# Substitutions in a minibinder against FA complementation group D2

The target is FA complementation group D2 from Tetrapoda, possibly a single domain of it: MVSKRRLSKSEDREDTTKAREKQLSKKTKKSQAPGEVEDNDNVFVRLLKISGIFLKTGEGQNQLAVDQIVFQKKLFQTLRKHPSYPKIIEEFVNGLESYIEDQDNFRNCLLSCERLQEEDASLGTSYSKSLIKLLLGIDILQPAIIKTLFEKLPEFFFENVNGDGISMPRLIISQLKWLDEIVDSKDLTTRIMQLISIAPVDLQHDIITSLPEILGDPQHAEVGKELRWMSPSDG

The starting design is an 84-residue minibinder: SLNEKLVEILEDYYEEFEELVKKREKKRKGKGTKEKKKLEKEVEEFFKESEEYFEKYKKSGKTDDVIYAIINIMKAIRRARRLN

Predicted starting complex, target first:
């Protein structure tokens, strides 16, 4: 598991069960996998690495090396205390936007991270949030991440989903469900209504049925009133 | 109508795009990196595609054509923001 040399790998596993790999070795070593991401020029990649997330491309799964809340606090502090604050927020989001121009990278950011720490082995595989879901929990980032998600979503309106079962629009919408806090609920509501007005009918239905999980009761009632003006056939 | 609302959205995006281009032209242009030159090329290509889809829409009246115009101008805007 622990390779020494060409470490592939994503699989640094384990302290818990996975002796945690590993790698680890220096970069003088070979690249383990084509999925490793260099952090030389991209603020997003660099600050994630400092905060405990290692990005993977290709078939790789993003790795979370610390507790989810520890990651969120570390990233928040790194951004908030940065000499360029608040401009560093823009640089971080620009780095994210550059990174997710690759559709496989974007999909990886919407799927759960691999945990490198064991929390409870008696329950089997640990669940962890996706990178995007973790970023949505950081209040100084949430509005910009929401803006990015809504601006990217139309790119996938006409993609063919052959047999995978979960489309990119559904993955994106699922990230918005059950947010602990919504920093700017009016902005979110406005973006949802705009998205509904341009989305294909099947996606409109998915968005509308997700509203209670995205907005909660007071905001759902507000959006529901506006949707009564829109005919279901108008969409 | 839906198409009228989509055209309003598209025109708002063209306006935002023009502001981003003006900001880029005002900036002192240093030597571009390889990534910046790639981004500038992509901005021009996506904007051109957006205009082509909007011209198709003007002839066809099809909702899909104006949606493709919106998709492409958003691609251009997102890249243009990174140049500024």
């Amino acid at each position: 598991m622990v390779s020494k040399r060409r470490l592939s790998k994503s699989e640094d596993r384990e302290d818990t069960t996975k002796a945690r790999e590993k790698q680890l070795s220096k970069k003088t070593k070979k690249s383990q996998a084509p999925g490793e991401v260099e952090d030389n020029d991209n603020v997003f990649v660099r600050l994630l690495k400092i905060s405990g997330i290692f990005l993977k491309t290709g078939e790789g799964q993003n790795q979370l090396a610390v507790d989810q809340i520890v990651f969120q606090k570390k990233l928040f502090q790194t951004l908030r205390k940065h000499p360029s604050y608040p401009k560093i927020i823009e640089e971080f989001v620009n780095g994210l936007e550059s990174y997710i121009e690759d559709q496989d990278n974007f999909r990886n950011c919407l799927l759960s991270c691999e945990r490198l720490q064991e929390e409870d082995a008696s329950l089997g595989t640990s669940y962890s949030k996706s990178l995007i879901k973790l970023l949505l929990g950081i209040d100084i980032l949430q509005p910009a991440i929401i803006k990015t998600l809504f601006e990217k979503l139309p790119e996938f309106f006409f993609e063919n989903v052959n047999g995978d079962g979960i489309s990119m629009p559904r993955l994106i919408i699922s990230q918005l469900k059950w947010l602990d806090e919504i920093v700017d609920s009016k902005d979110l509501t406005t973006r949802i209504m705009q998205l509904i007005s341009i989305a294909p009918v099947d996606l409109q239905h998915d968005i509308i049925t997700s509203l209670p999980e995205i907005l909660g009761d007071p905001q759902h009632a507000e959006v529901g009133k506006e949707l009564r003006w829109m005919s279901p056939s108008d969409g | 109508s839906l198409n009228e609302k989509l055209v309003e959205i598209l025109e708002d995006y063209y306006e935002e795009f023009e502001e981003l281009v003006k900001k880029r032209e005002k900036k002192r242009k240093g030597k571009g990196t390889k990534e910046k030159k790639k981004l500038e090329k992509e901005v021009e290509e996506f904007f051109k595609e957006s205009e082509e889809y909007f011209e198709k829409y003007k002839k066809s009246g099809k909702t899909d054509d104006v949606i493709y115009a919106i998709i492409n101008i958003m691609k251009a805007i997102r890249r243009a923001r990174r140049l500024n």

The site on the target has two chemically distinct parts. One is largely hydrophobic, made up of P154, I198 and the loop residues F157 and F158. The other is a charged helical surface, where the acidic E97, E101, E151 and E155 lie alongside K147 and K152.

The binder meets both mainly through helix 3. Its D64, I67, Y68 and I71 gather around target F158, while its M74, K75, R78, R79, R81 and R82 face the charged surface. From helix 1, binder L6 rests against target I198. All structures and outcomes here are computed predictions, and none has been measured in a laboratory.

## Round 1: R78K

Replacing R78 with lysine in binder helix 3 is predicted to diminish binding relative to the starting design. The arginine forms a salt bridge with target E97 and lies against E151 and K152, despite sharing the latter's charge. With lysine, the binder cannot be placed confidently. Both side chains are positive, so the likely difference is arginine's longer reach and its flat guanidinium group, which can donate several hydrogen bonds. R78 stays.

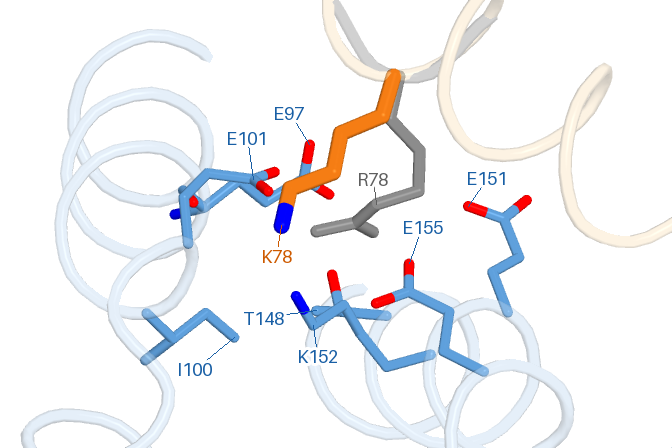
R78K laid onto the earlier pose near target E97, E151, K152 and E155, with the old side chain gray, the new one orange and target residues blue. These views use one predicted model apiece and draw its polar contacts as dashes; the description keeps to bonds found in a majority of the models.

## Round 2: R79K

The same substitution one position along, R79K, ranks worse than the starting design. Binder R79 pairs with target E101. Lysine could in principle do so too, but the variant has no reliable pose from which to read a cause. The starting design remains the best so far.

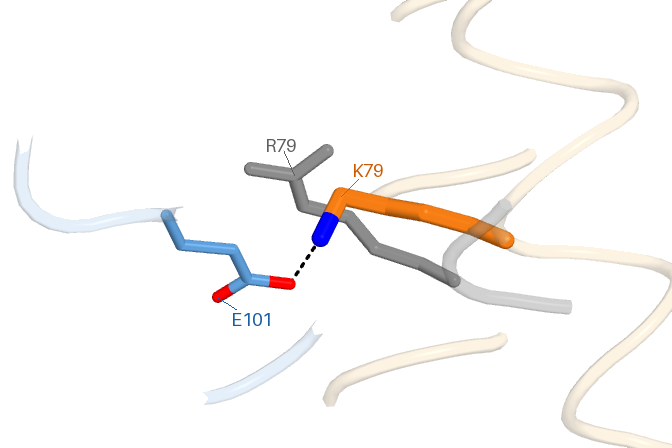
R79K beside target E101.

## Round 3: M74L

M74L, also in helix 3, is predicted to boost binding greatly. Methionine and leucine both sit against target E151, but the pose shifts. Binder I9 now meets target Q194, while binder E16 and K27 approach like charges on the target, E151 and K87 respectively. Leucine is branched and less flexible, and may seat the helix better, though these mixed contacts do not explain so large a gain. M74L is carried forward.

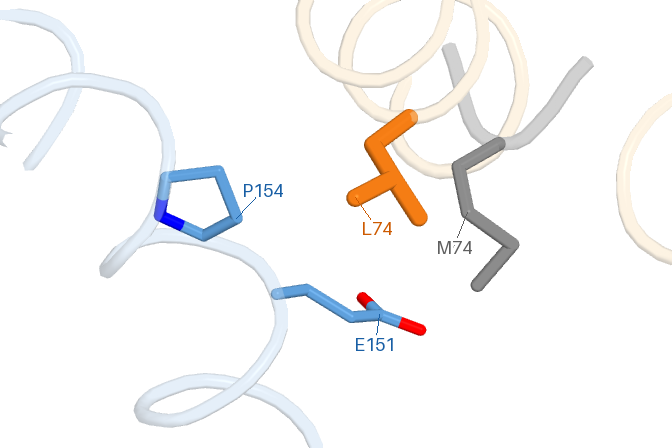
M74L with target E151 and P154.

## Round 4: R81K

R81K ranks far worse than the best design so far. Near the end of binder helix 3, R81 forms salt bridges with both E97 and E151 of the target, close to the positive K147. The lysine variant yields no dependable pose, perhaps because its single amino group spans two carboxylates less readily than a guanidinium does. R81 is retained.

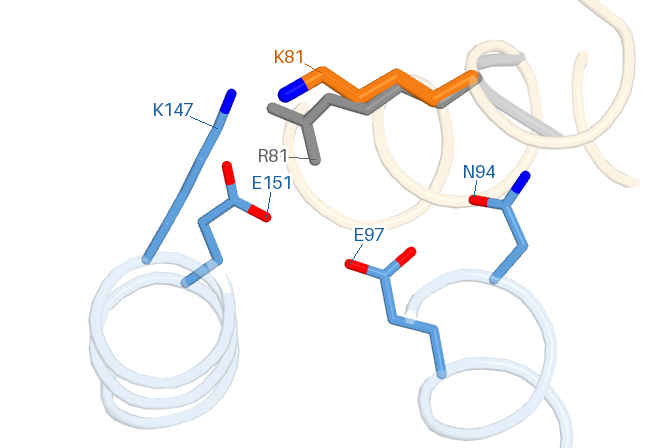
R81K laid onto the earlier pose, with target N94, E97, K147 and E151.

## Round 5: E16L

In binder helix 1, E16L is predicted to be strongly deleterious. E16 lies near target E151, so removing its charge might seem to relieve a repulsion. Leucine, however, finds no stable partner, the binder shifts, and its R78 no longer rests against target K152. The glutamate may help orient the binder within this mixed field of charges, and it stays.

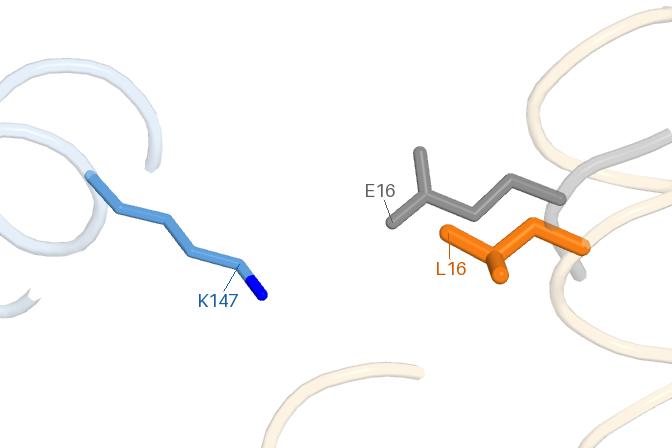
E16L near target K147.

## Round 6: K36E

The charge reversal K36E, in binder helix 2, ranks worse and is dropped. Neither side chain makes a lasting contact with the target. The pose shifts, but the contacts offer no explanation for the result.

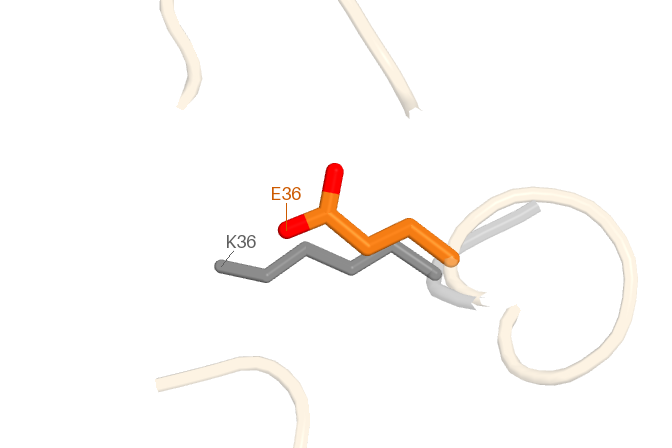
K36E, with no target residue near enough to be drawn.

## Round 7: R81H

Histidine in place of binder R81 is predicted to be highly damaging. Where arginine links target E97 and E151, this variant gives no trustworthy arrangement of the complex. Histidine is shorter and mostly uncharged at neutral pH, so it probably supplies neither the reach nor the charge that these glutamates call for. The substitution is set aside.

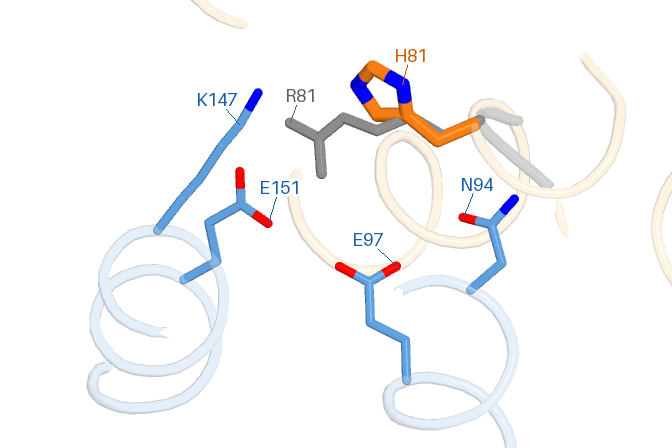
R81H laid onto the earlier pose, with target N94, E97, K147 and E151.

## Round 8: Y68D

Y68D, in binder helix 3, is predicted to diminish binding sharply. The tyrosine lies against target F158, which aspartate only grazes. As the pose shifts, binder K38 meets target K27, and the binder's own K27 leaves target K87. A small, charged side chain is a poor cover for a phenyl ring, so lost hydrophobic contact is the likely cause. Y68 is kept.

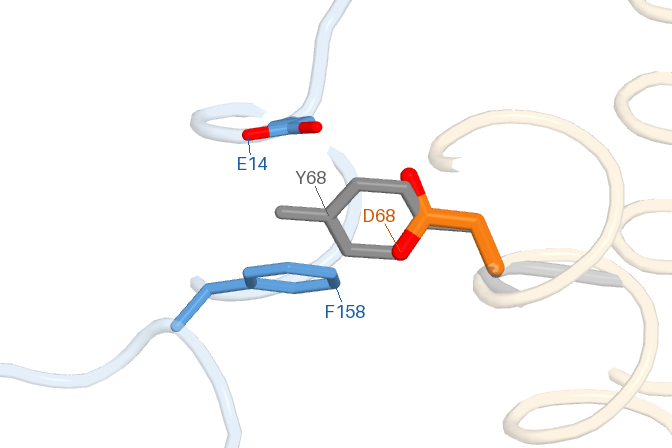
Y68D with target E14 and F158, the old binder laid onto the new pose.

## Round 9: L2R

At the start of binder helix 1, L2R is predicted to be beneficial. Leucine only brushes target S197. In a shifted pose, arginine donates hydrogen bonds to the target backbone at S197, I198 and A199. Carbonyl oxygens at the end of a helix often lack partners, which plausibly makes a long, positive donor a good fit here. L2R joins M74L in the best design so far.

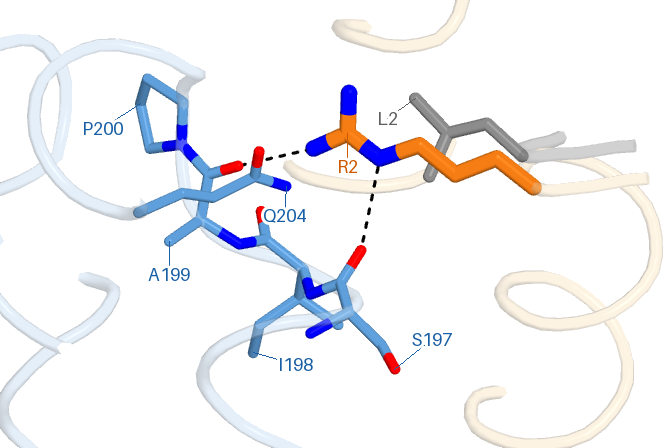
L2R with target S197, I198, A199, P200 and Q204.

## Round 10: R82T

With R82T, at the end of binder helix 3, the design ranks far worse. Arginine extends along target N94 and S98 and forms a salt bridge with E101, whereas threonine scarcely reaches N94. The pose shifts, and binder R78 loses its close fit against target E151. Lost length and charge probably both matter, and threonine's branching also tends to disfavor helices. R82 stays.

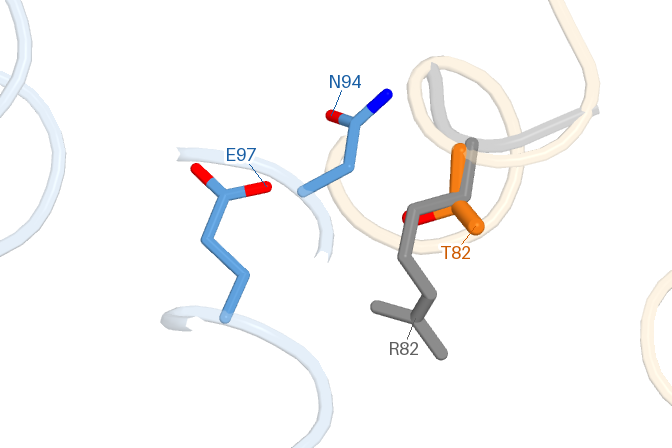
R82T with target N94 and E97, the old binder laid onto the new pose.

## Round 11: R82Q

Glutamine at the same position, R82Q, is predicted to be deleterious, though less so than threonine. It preserves the contact with target S98 but gives up N94 and the salt bridge to E101. Together, the two variants suggest that a longer polar side chain does part of arginine's job, while the rest needs more reach and a positive charge. Arginine is again retained.

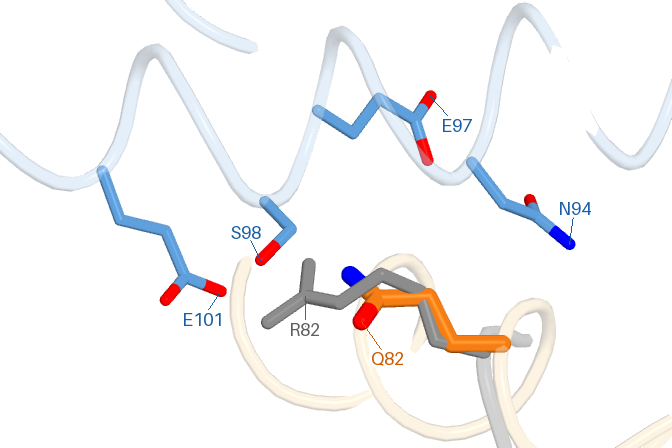
R82Q with target N94, E97, S98 and E101.

## Round 12: R78K

R78K, now made alongside M74L and L2R, ranks far worse than the best design so far. In that design, binder R78 nestles among target E97, E151 and K152, donates a hydrogen bond to the E151 backbone and forms a salt bridge with E155. Lysine once more leaves the pose uncertain and is not adopted. The agreement between two backgrounds suggests that charge alone is insufficient here.

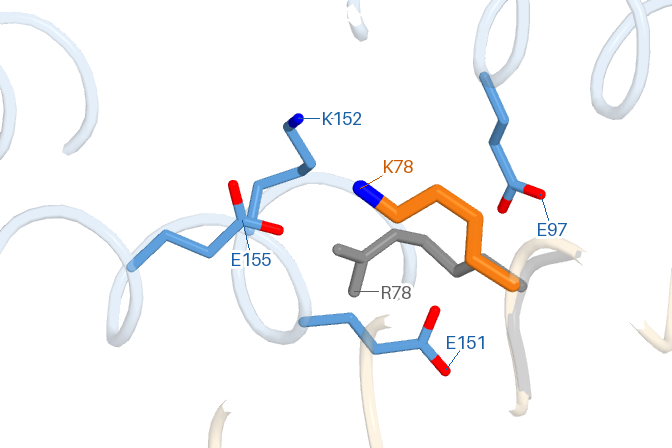
R78K laid onto the earlier pose, with target E97, E151, K152 and E155.

## Round 13: R79K

In this same background, R79K is predicted to be neutral. Binder R79 leans on target E101 and forms a salt bridge with it, and lysine keeps the bridge without the close fit. Binder E42 also ceases to sit near that glutamate. The contrast with round 2 may mean that a better-anchored interface can absorb the change. With no advantage to lysine, R79 remains.

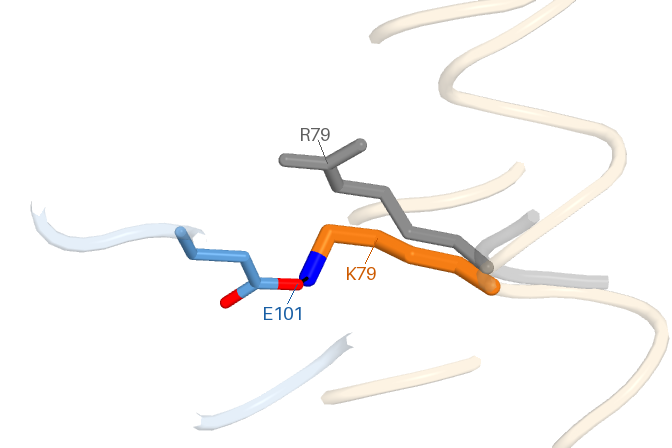
R79K next to target E101.

## Round 14: R81F

R81F is predicted to diminish binding severely and is discarded. Phenylalanine cannot form the salt bridges that binder R81 makes with target E97 and E151. The binder adopts a different pose, with its F81 against target W178 and E213. Those new contacts probably reflect the loss of an anchor at the original site.

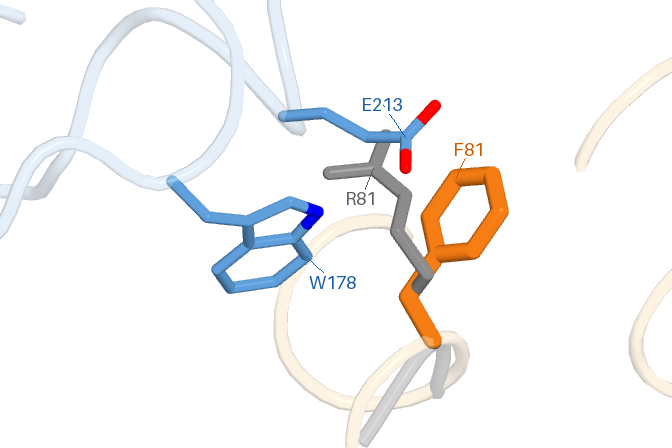
R81F with target W178 and E213, the old binder laid onto the new pose.

## Round 15: L6A

Trimming L6 to alanine in binder helix 1 is predicted to be advantageous. Leucine sits against target I198, which alanine hardly reaches, but binder R2 and I67 now both settle against that residue. Elsewhere, binder Y13 loses a hydrogen bond to target Q194, and binder R78 fits less closely against target E151 and K152. The smaller side chain may let its neighbors close around I198, outweighing those losses. L6A is carried forward.

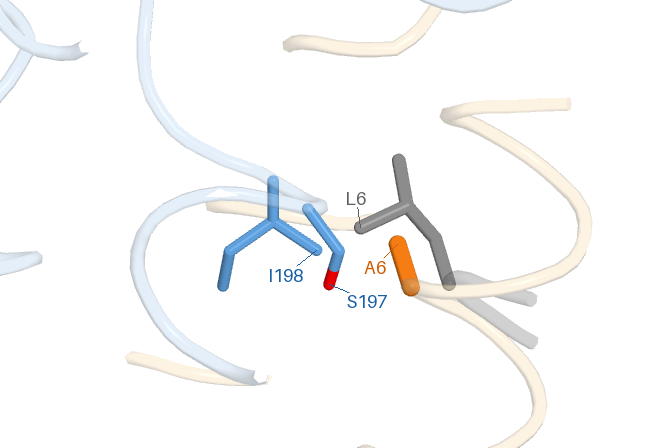
L6A with target S197 and I198.

## L2R, L6A and M74L together

The best design overall carries these three substitutions, ranks far better than the start and has a confidently predicted interface: SRNEKAVEILEDYYEEFEELVKKREKKRKGKGTKEKKKLEKEVEEFFKESEEYFEKYKKSGKTDDVIYAIINILKAIRRARRLN

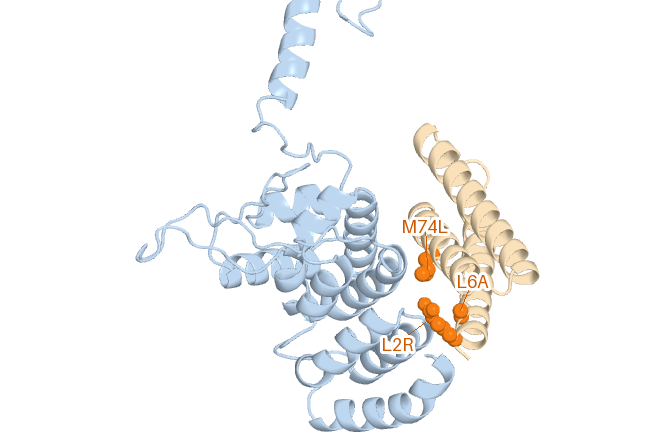
The whole final complex, with the target pale blue, the binder pale orange and side chains that differ from the start as orange spheres.

## What this target wants from a binder

The predictions favor a helix that presents arginines to the target's acidic surface. Binder R78 pairs with target E151 and E155, binder R81 with target E97 and E151, and binder R82 with target E101. Every replacement tried at these positions ranks worse, including lysine at 78 and 81. Binder position 79 also faces target E101 and tolerates lysine, though only in the later background.

Nonpolar contacts carry much of the remaining interface. The favored binder has leucine at 74, an aromatic ring at 68 against target F158, and isoleucines at 67 and 71 along the hydrophobic patch. Near target I198, the predictions prefer a small side chain at binder position 6 and a long hydrogen-bond donor at position 2.

They disfavor shortening or neutralizing the anchoring arginines, placing a small acid against target F158, and reversing the charge of binder K36. They also disfavor leucine in place of binder E16, even though that glutamate sits beside a like charge.